# Mutating a minibinder against the glutaredoxin-like protein DUF836

The target was DUF836, a glutaredoxin-like protein from Actinomycetes, or possibly one domain of it.

Target sequence: MRTVKLTLIGKPGCHLCDDAREVIAGVRADAASRGVSTELEELDILQDPALARKYAEHIPVVQIGGKQHAIWRVDAVRLTAAIDKAARGGIFSQFVKDSPS

Starting design, a 92-residue minibinder: GELILEIESEDKEEVYEAIKEVLRKLADEISEIEDENGYTFEVDGQTFRLLSLDDDDDDNYQFFAFKFSNGKFAQLWIEYEDGIYTAEIDLN

Predicted structure:
Amino acid sequence: MRTVKLTLIGKPGCHLCDDAREVIAGVRADAASRGVSTELEELDILQDPALARKYAEHIPVVQIGGKQHAIWRVDAVRLTAAIDKAARGGIFSQFVKDSPS
Amino acid sequence: GELILEIESEDKEEVYEAIKEVLRKLADEISEIEDENGYTFEVDGQTFRLLSLDDDDDDNYQFFAFKFSNGKFAQLWIEYEDGIYTAEIDLN
């Protein structure tokens, strides 16, 4: 099984971002208890003007393997399922697939 | 949120019609430009079009978000793998 890379894009003082972080932490702890390894990178749009230009209206953004998984709110059940799928080497595995809509 | 669509089918049109039906029910007001080939509607001045996933070079995975005038929003995932189309819509 592969380590699943997660990205949370947000900013300080964002209540939705705090909510998303809480959900992600719980899902990651559950995954770890089942032997599913994850890595989380948190990006702050206030630290990067290019990031702000792209994502300011969409934060919090949650990505799995660089693909958009959720914006604004993230669901624990859905995130868990997506992580498990990515861990098995499906289309969500560590391949960078950029298909923004 | 609430999962309001979950469908899996080998029939692409069945999945797209299910998506369109759910989105049609969520809109308080829809500016609908539906024809025989697709479905288009506007949410908060932004136009959304459901498109084929048959792009040669990339997309077995599509993600869309829709914000409605009543403050709700939906997120849509469309996947294709090994002849199976899957779509899910979550309402927030």
């Amino acid at each position: 099984m592969r380590t699943v890379k997660l990205t949370l894009i947000g900013k300080p003082g964002c209540h939705l971002c705090d909510d998303a972080r809480e959900v992600i932490a719980g899902v990651r702890a559950d995954a770890a208890s089942r032997g599913v390894s994850t890595e989380l990178e948190e990006l702050d749009i206030l630290q990067d003007p290019a990031l702000a230009r792209k994502y300011a209206e969409h934060i919090p953004v949650v990505q799995i393997g660089g693909k958009q998984h959720a914006i604004w709110r993230v669901d624990a059940v859905r995130l868990t399922a997506a992580i498990d799928k990515a861990a098995r080497g499906g289309i969500f595995s560590q391949f960078v697939k950029d298909s923004p809509s | 949120g609430e999962l309001i669509l979950e469908i899996e089918s080998e029939d692409k049109e069945e999945v797209y019609e299910a998506i369109k039906e759910v989105l049609r029910k969520l809109a308080d007001e829809i500016s609908e430009i539906e024809d025989e080939n697709g479905y288009t509607f506007e949410v908060d001045g932004q136009t959304f079009r459901l498109l084929s996933l048959d792009d040669d070079d990339d997309d077995n995975y599509q993600f869309f978000a829709f914000k409605f005038s009543n403050g709700k929003f939906a997120q849509l995932w469309i996947e294709y793998e090994d002849g199976i189309y899957t779509a899910e819509i979550d309402l927030n």

The site centered on the target's strand from K67 to I71 and the following loop residues W72 and R73, with R78, K85, I91 and F92 alongside. It offered exposed backbone, nonpolar surface and positive charge. The binder covered it with its fourth and fifth strands, while its E79 and E88 paired with target K85 and R78.

All structures and outcomes here were computed, and none was tested experimentally. Each candidate was built from, and compared with, the best design so far, called the template.

## Y61F

Y61F was predicted to destabilize the complex. On the binder's fourth strand, Y61 had rested against target K67, I91 and F92 and hydrogen-bonded to the Q68 backbone. Phenylalanine lacks only the hydroxyl, yet no reliable binding mode emerged, suggesting that this bond mattered.

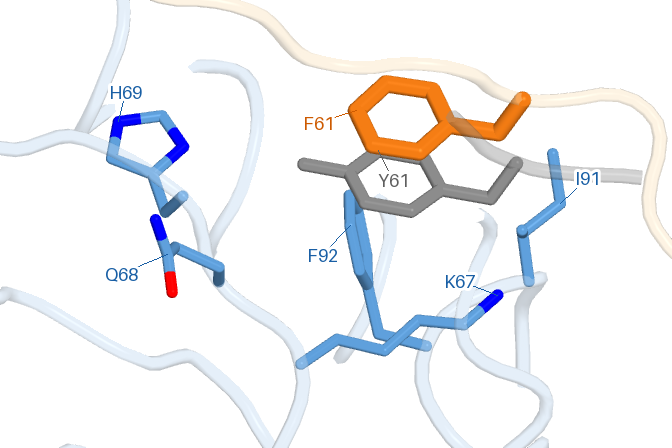
Y61F near target K67, Q68, H69, I91 and F92, with the old side chain gray, the new one orange and the target blue. These views use one predicted model apiece and draw its polar contacts as dashes; the text goes by what most predictions agree on, which may be fewer bonds.

## Y61L

Leucine at the same position, Y61L, also lowered predicted stability. It offered neither a ring for target K67, I91 and F92 nor a donor for the Q68 backbone, and the binder's placement became uncertain. Hydrophobicity alone seemed insufficient.

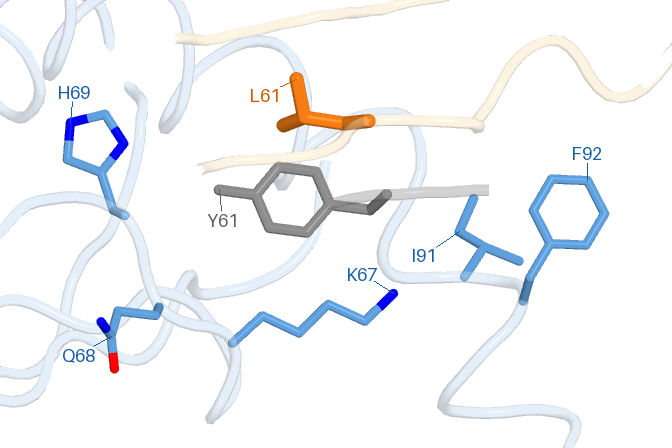
Y61L beside target K67, Q68, H69, I91 and F92.

## Y61E

With Y61E, the complex was again predicted to be destabilized. Glutamate might suit the nearby target lysines, but a carboxylate cannot donate a hydrogen bond and makes a poor neighbor for target I91 and F92. No dependable arrangement was found.

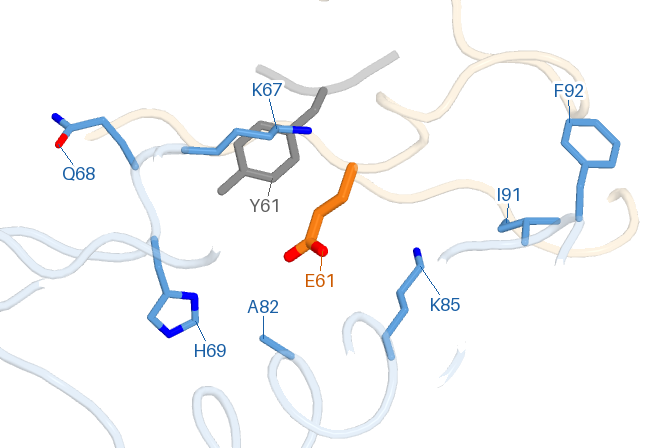
Y61E among target K67, Q68, H69, A82, K85, I91 and F92.

## D59Q and F73H

Together, D59Q and F73H were predicted to destabilize the complex, and left the docking unresolved. The binder's loop residue D59 had no lasting contact, whereas its fifth-strand F73 had lain against target W72 and R73. A smaller, more polar ring was the likelier cause, though the mutations were not separated.

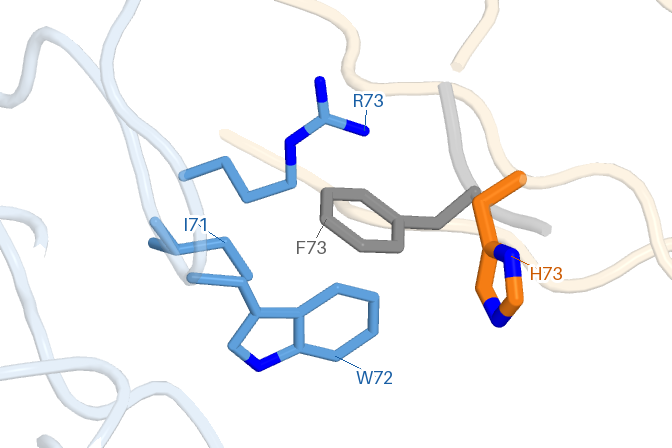
F73H next to target I71, W72 and R73.

## F63V and N92S

Predicted stability fell with F63V and N92S. The binder's F63, on the fourth strand, had spanned target Q68 through I71, while its terminal N92 only grazed target R73. Valine probably covered too little of that strand, but without a trustworthy model neither mutation could be singled out.

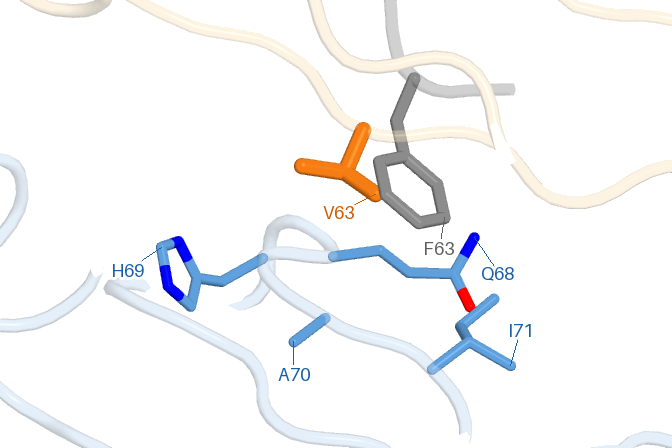
F63V over target Q68, H69, A70 and I71.

## D54E

D54E was predicted to stabilize the complex, and this candidate became the template. Aspartate in this binder loop had made no consistent contact. Glutamate, one methylene longer, reached target K67 and Q68 and hydrogen-bonded to the Q68 backbone. The binder's L53 also gained backbone hydrogen bonds to target K54 and Q68, and its D55 formed a salt bridge with target K54. The extra reach apparently helped seat the whole loop.

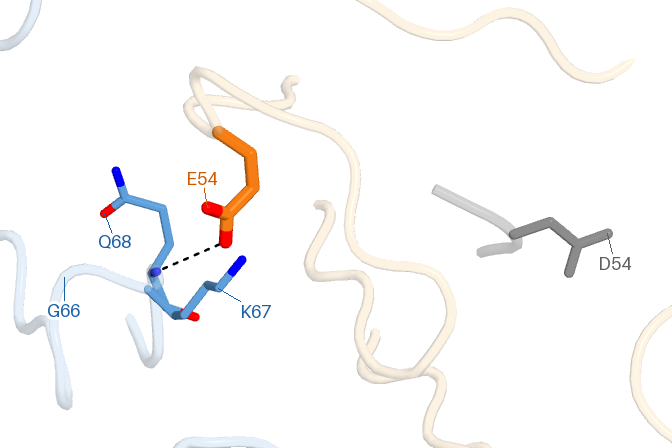
D54E near target G66, K67 and Q68, with the old binder superimposed on the new pose.

## N92Q

N92Q was predicted to destabilize the complex severely. The binder's last residue had no persistent contact in the template, yet lengthening it left no credible docking. The contacts did not explain this.

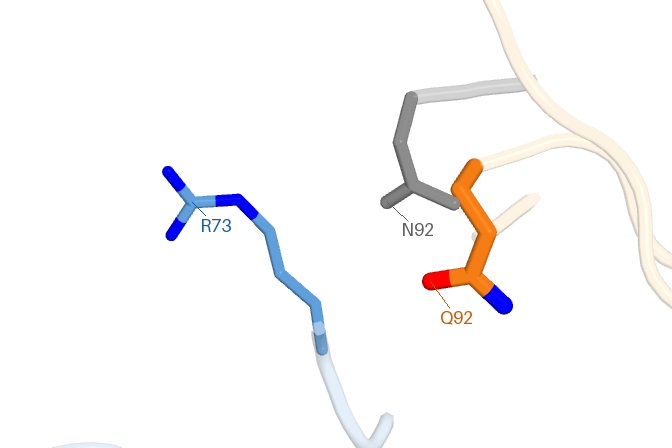
N92Q beside target R73.

## F63R, A65V and F73Y

Combining F63R, A65V and F73Y caused a large predicted destabilization, with no reliable placement. The original binder residues had covered target Q68 through R73, with fourth-strand A65 tucked against I71 and W72. Arginine brought positive charge toward an already basic site, valine may have crowded the space, and tyrosine added a polar tip. Their shares could not be separated.

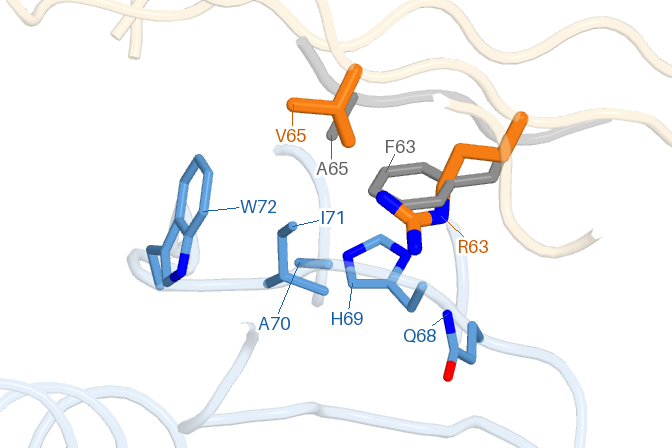
F63R and A65V facing target Q68, H69, A70, I71 and W72.

## F73Y

On its own, F73Y was predicted to destabilize the complex. Phenylalanine had leaned on target W72 and R73. Tyrosine kept W72 but traded the packing against R73 for a hydrogen bond to its backbone, and the binder shifted. The new bond apparently did not make up for the altered fit.

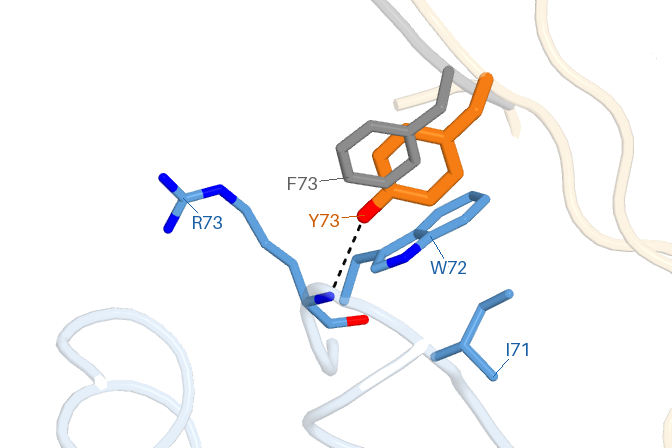
F73Y alongside target I71, W72 and R73.

## E81L and D90S

E81L with D90S sharply reduced predicted stability and left the binding mode undefined. The binder's fifth-strand E81 had only brushed target K85 and R88, and its sixth-strand D90 had no regular partner. Removing acidic residues may have weakened attraction to this basic surface, but such sparse contacts hardly accounted for the size of the effect.

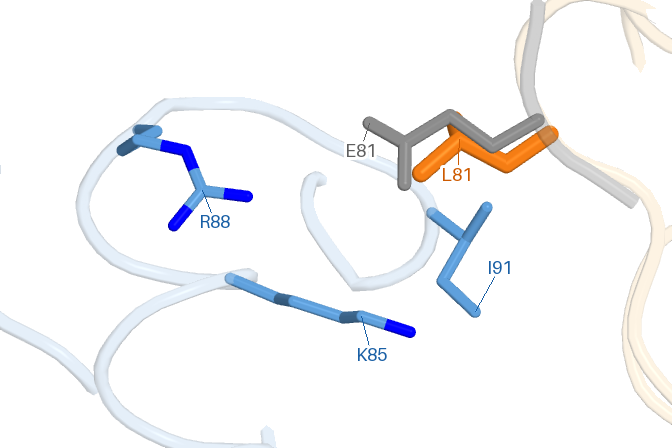
E81L near target K85, R88 and I91, with the variant superimposed on the earlier design's pose.

## L51Y, L53M and E54D

The candidate carrying L51Y, L53M and E54D was predicted to destabilize the complex. The binder's third-strand L51 had touched target H58, I71 and W72, its L53 had met target K54, Y55, H58 and Q68, and its E54 had engaged target K67 and Q68. The binder moved, and none of the replacements held a contact. Its D55 and D58 lost salt bridges to target K54 and K67, although its D90 gained one to target R78. Release of this loop probably explained the outcome.

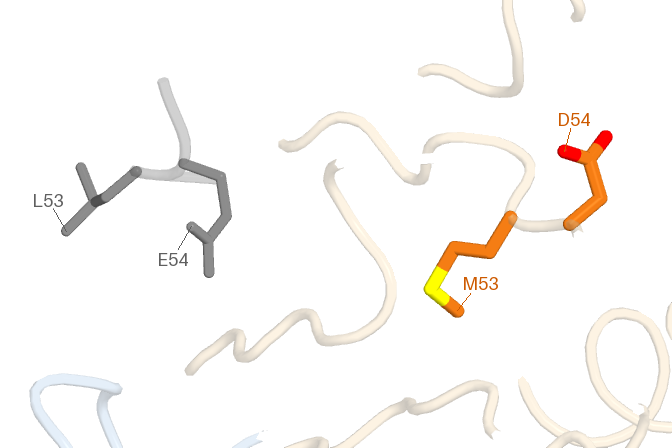
L53M and E54D, with the old binder superimposed on the new pose and no target residue close enough to draw.

## Y61D

Y61D was predicted to be destabilizing. Aspartate gave up tyrosine's bond to the target Q68 backbone and its packing with K67 and I91. In a shifted pose it still touched target F92, made a backbone hydrogen bond to K67 and paired with K85. The binder's Y80 also gained a contact with target K85, and its E81 with K85 and R88, but its L51 left target H58 and W72 and its L53 lost the bond to target K54. Gains at one edge seemed to cost the other.

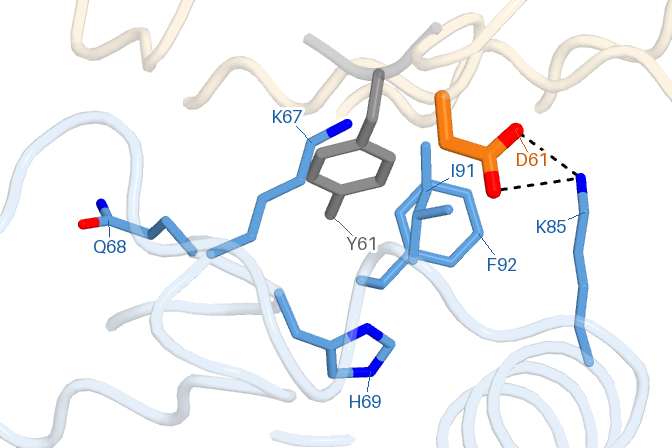
Y61D among target K67, Q68, H69, K85, I91 and F92.

## F73Y and W77T

Pairing F73Y with W77T lowered the predicted stability of the complex. Tyrosine stayed against target W72 and bonded to the I71 and R73 backbone. The binder's fifth-strand W77 had bonded to the target H69 backbone and rested on R78, whereas the short threonine held neither. The binder shifted, and its L51 lost target W72. Because F73Y was unfavorable alone, the cost of W77T remained unclear.

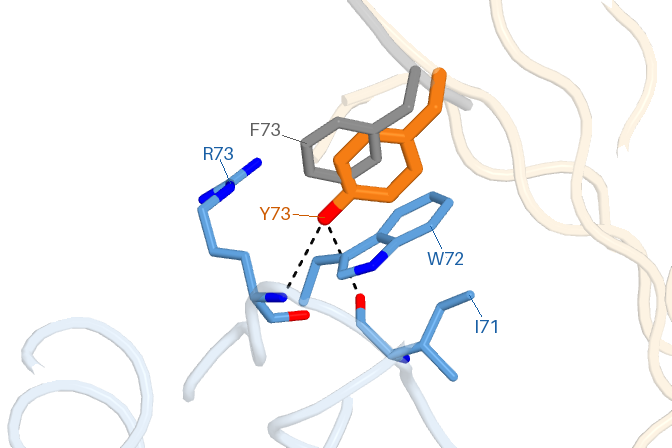
F73Y close to target I71, W72 and R73.

## D35S, Q75N and N92Q

D35S, Q75N and N92Q together were predicted to stabilize the complex and were carried forward. Binder position 35, in a loop, stayed clear of the target. On the fifth strand, the shorter N75 kept glutamine's bonds to the target I71 and R73 backbone and also touched A70. The binder's Q92, unlike the asparagine before it, lay against target R73 and D75 and bonded to the V74 backbone.

As the pose adjusted, the binder's G1, L53 and W77 gained contacts with target D75, I71 and H69, respectively. Its L53 and D55 lost their bonds to target K54, and its E54 stopped packing against target Q68. Since N92Q alone had been strongly unfavorable, its effect seemed to depend on the accompanying mutations.

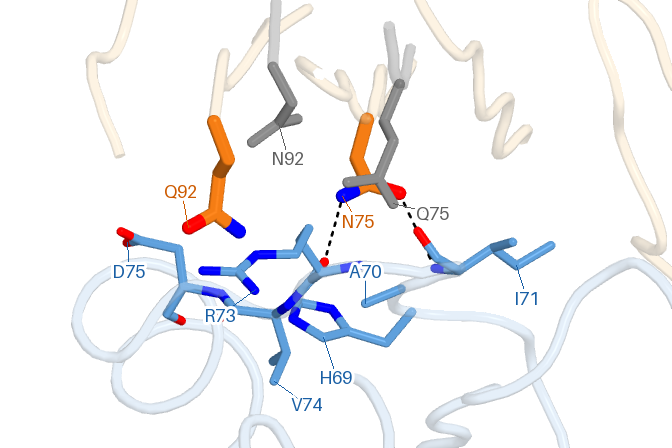
Q75N and N92Q along target H69, A70, I71, R73, V74 and D75.

## D90I

Predicted stability rose with D90I, which joined the template. The binder's D90 had by now settled against target D75 and R78, putting like charges close together. Isoleucine kept both contacts without the charge, presumably relieving repulsion. The binder's F73 also reached target L16 and its E79 paired with target R78, while its W77 lost the recently gained bond to target H69.

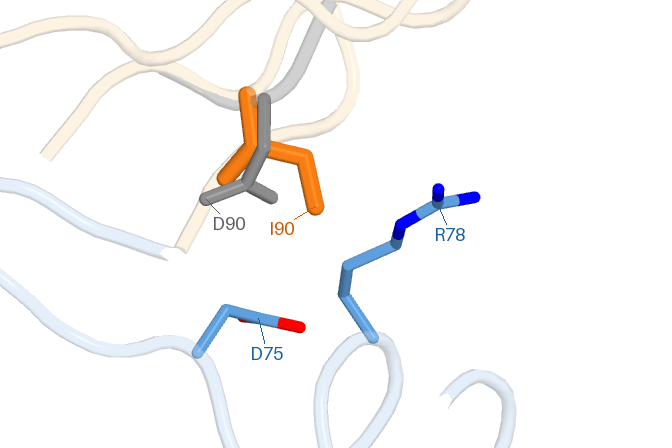
D90I against target D75 and R78.

## L51V and F68M

L51V and F68M were jointly predicted to stabilize the complex, and both were kept. Valine retained leucine's contacts with target H58 and W72 but no longer reached I71. Binder position 68, on the fourth strand, had no stable target contact before or after. The contacts did not explain the gain or show which mutation produced it.

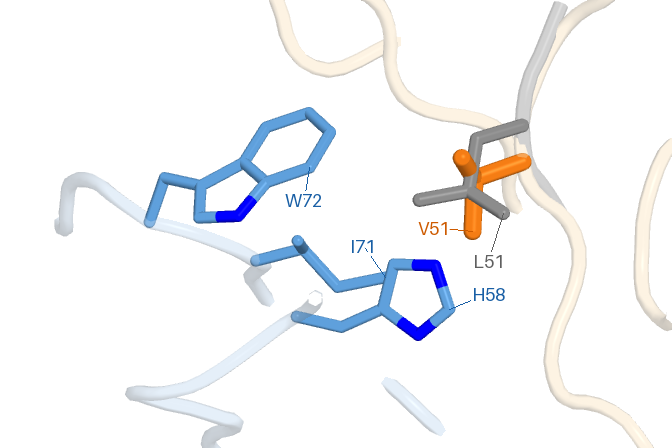
L51V near target H58, I71 and W72.

## Q62E

Q62E left predicted stability essentially unchanged and was not kept. Neither side chain at this fourth-strand binder position engaged the target, so the added charge probably had no partner.

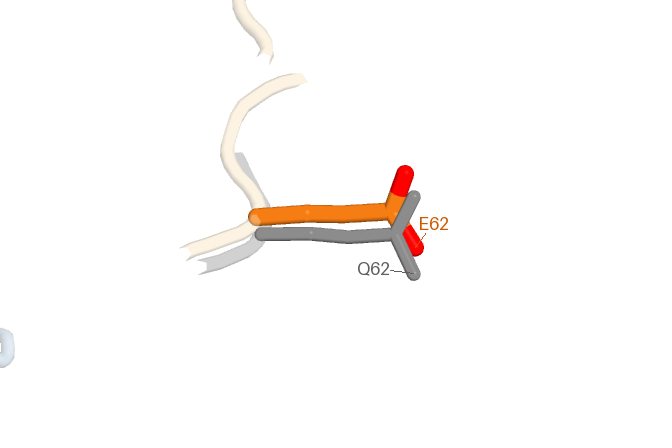
Q62E, with no target residue near enough to draw.

## E10K and Q46E

E10K with Q46E made no appreciable predicted difference, and the template stood. These binder positions, in a loop and on the third strand, remained out of contact, consistent with their tolerating changes in charge.

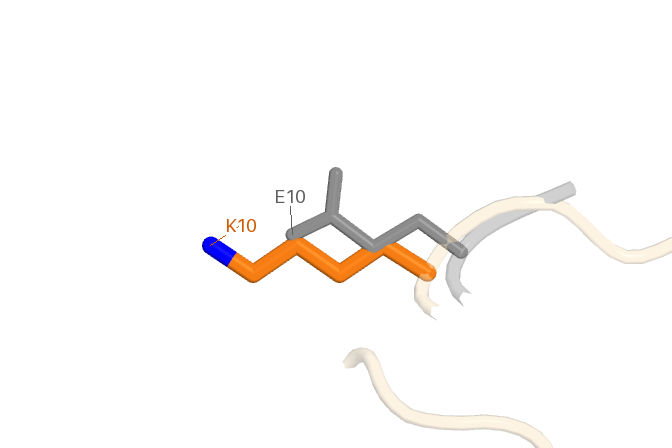
E10K, with no target residue within drawing range.

## What this target wants from a binder

The best design carried D35S, L51V, D54E, F68M, Q75N, D90I and N92Q. Its interface was modelled with confidence, and its complex was predicted to be far more stable than the starting one.

Final sequence: GELILEIESEDKEEVYEAIKEVLRKLADEISEIESENGYTFEVDGQTFRLVSLEDDDDDNYQFFAFKMSNGKFANLWIEYEDGIYTAEIILQ

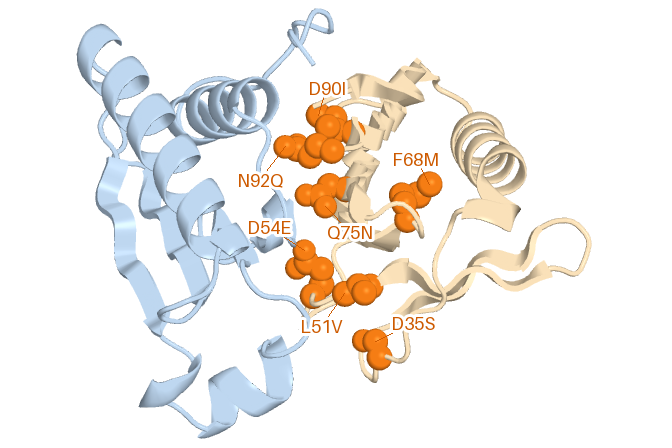
The final complex, with the target pale blue, the binder pale orange and side chains that differ from the start as orange spheres.

The predictions favored nonpolar cover over target Q68 through R73, supplied by the binder's F63, A65 and F73, with its V51 and L53 extending that cover to target H58. They also favored side chains that bonded to exposed target backbone: the binder's Y61 and E54 to Q68, W77 to H69, N75 to I71 and Q92 to V74. The support for N75 and Q92 came only in combination.

Around this core, the models placed binder acids against target bases: D55 with K54, D58 with K67, E79 with R78 and K85, E81 with K85, and E88 with R78. Beside target D75, however, they preferred isoleucine to aspartate at binder position 90.

The predictions argued against replacing the binder's Y61, adding a hydroxyl to its F73 or shortening its E54. With less certainty, because other mutations came along, they also disfavored shrinking its F63 or W77, making position 63 basic, or removing the acid at position 81.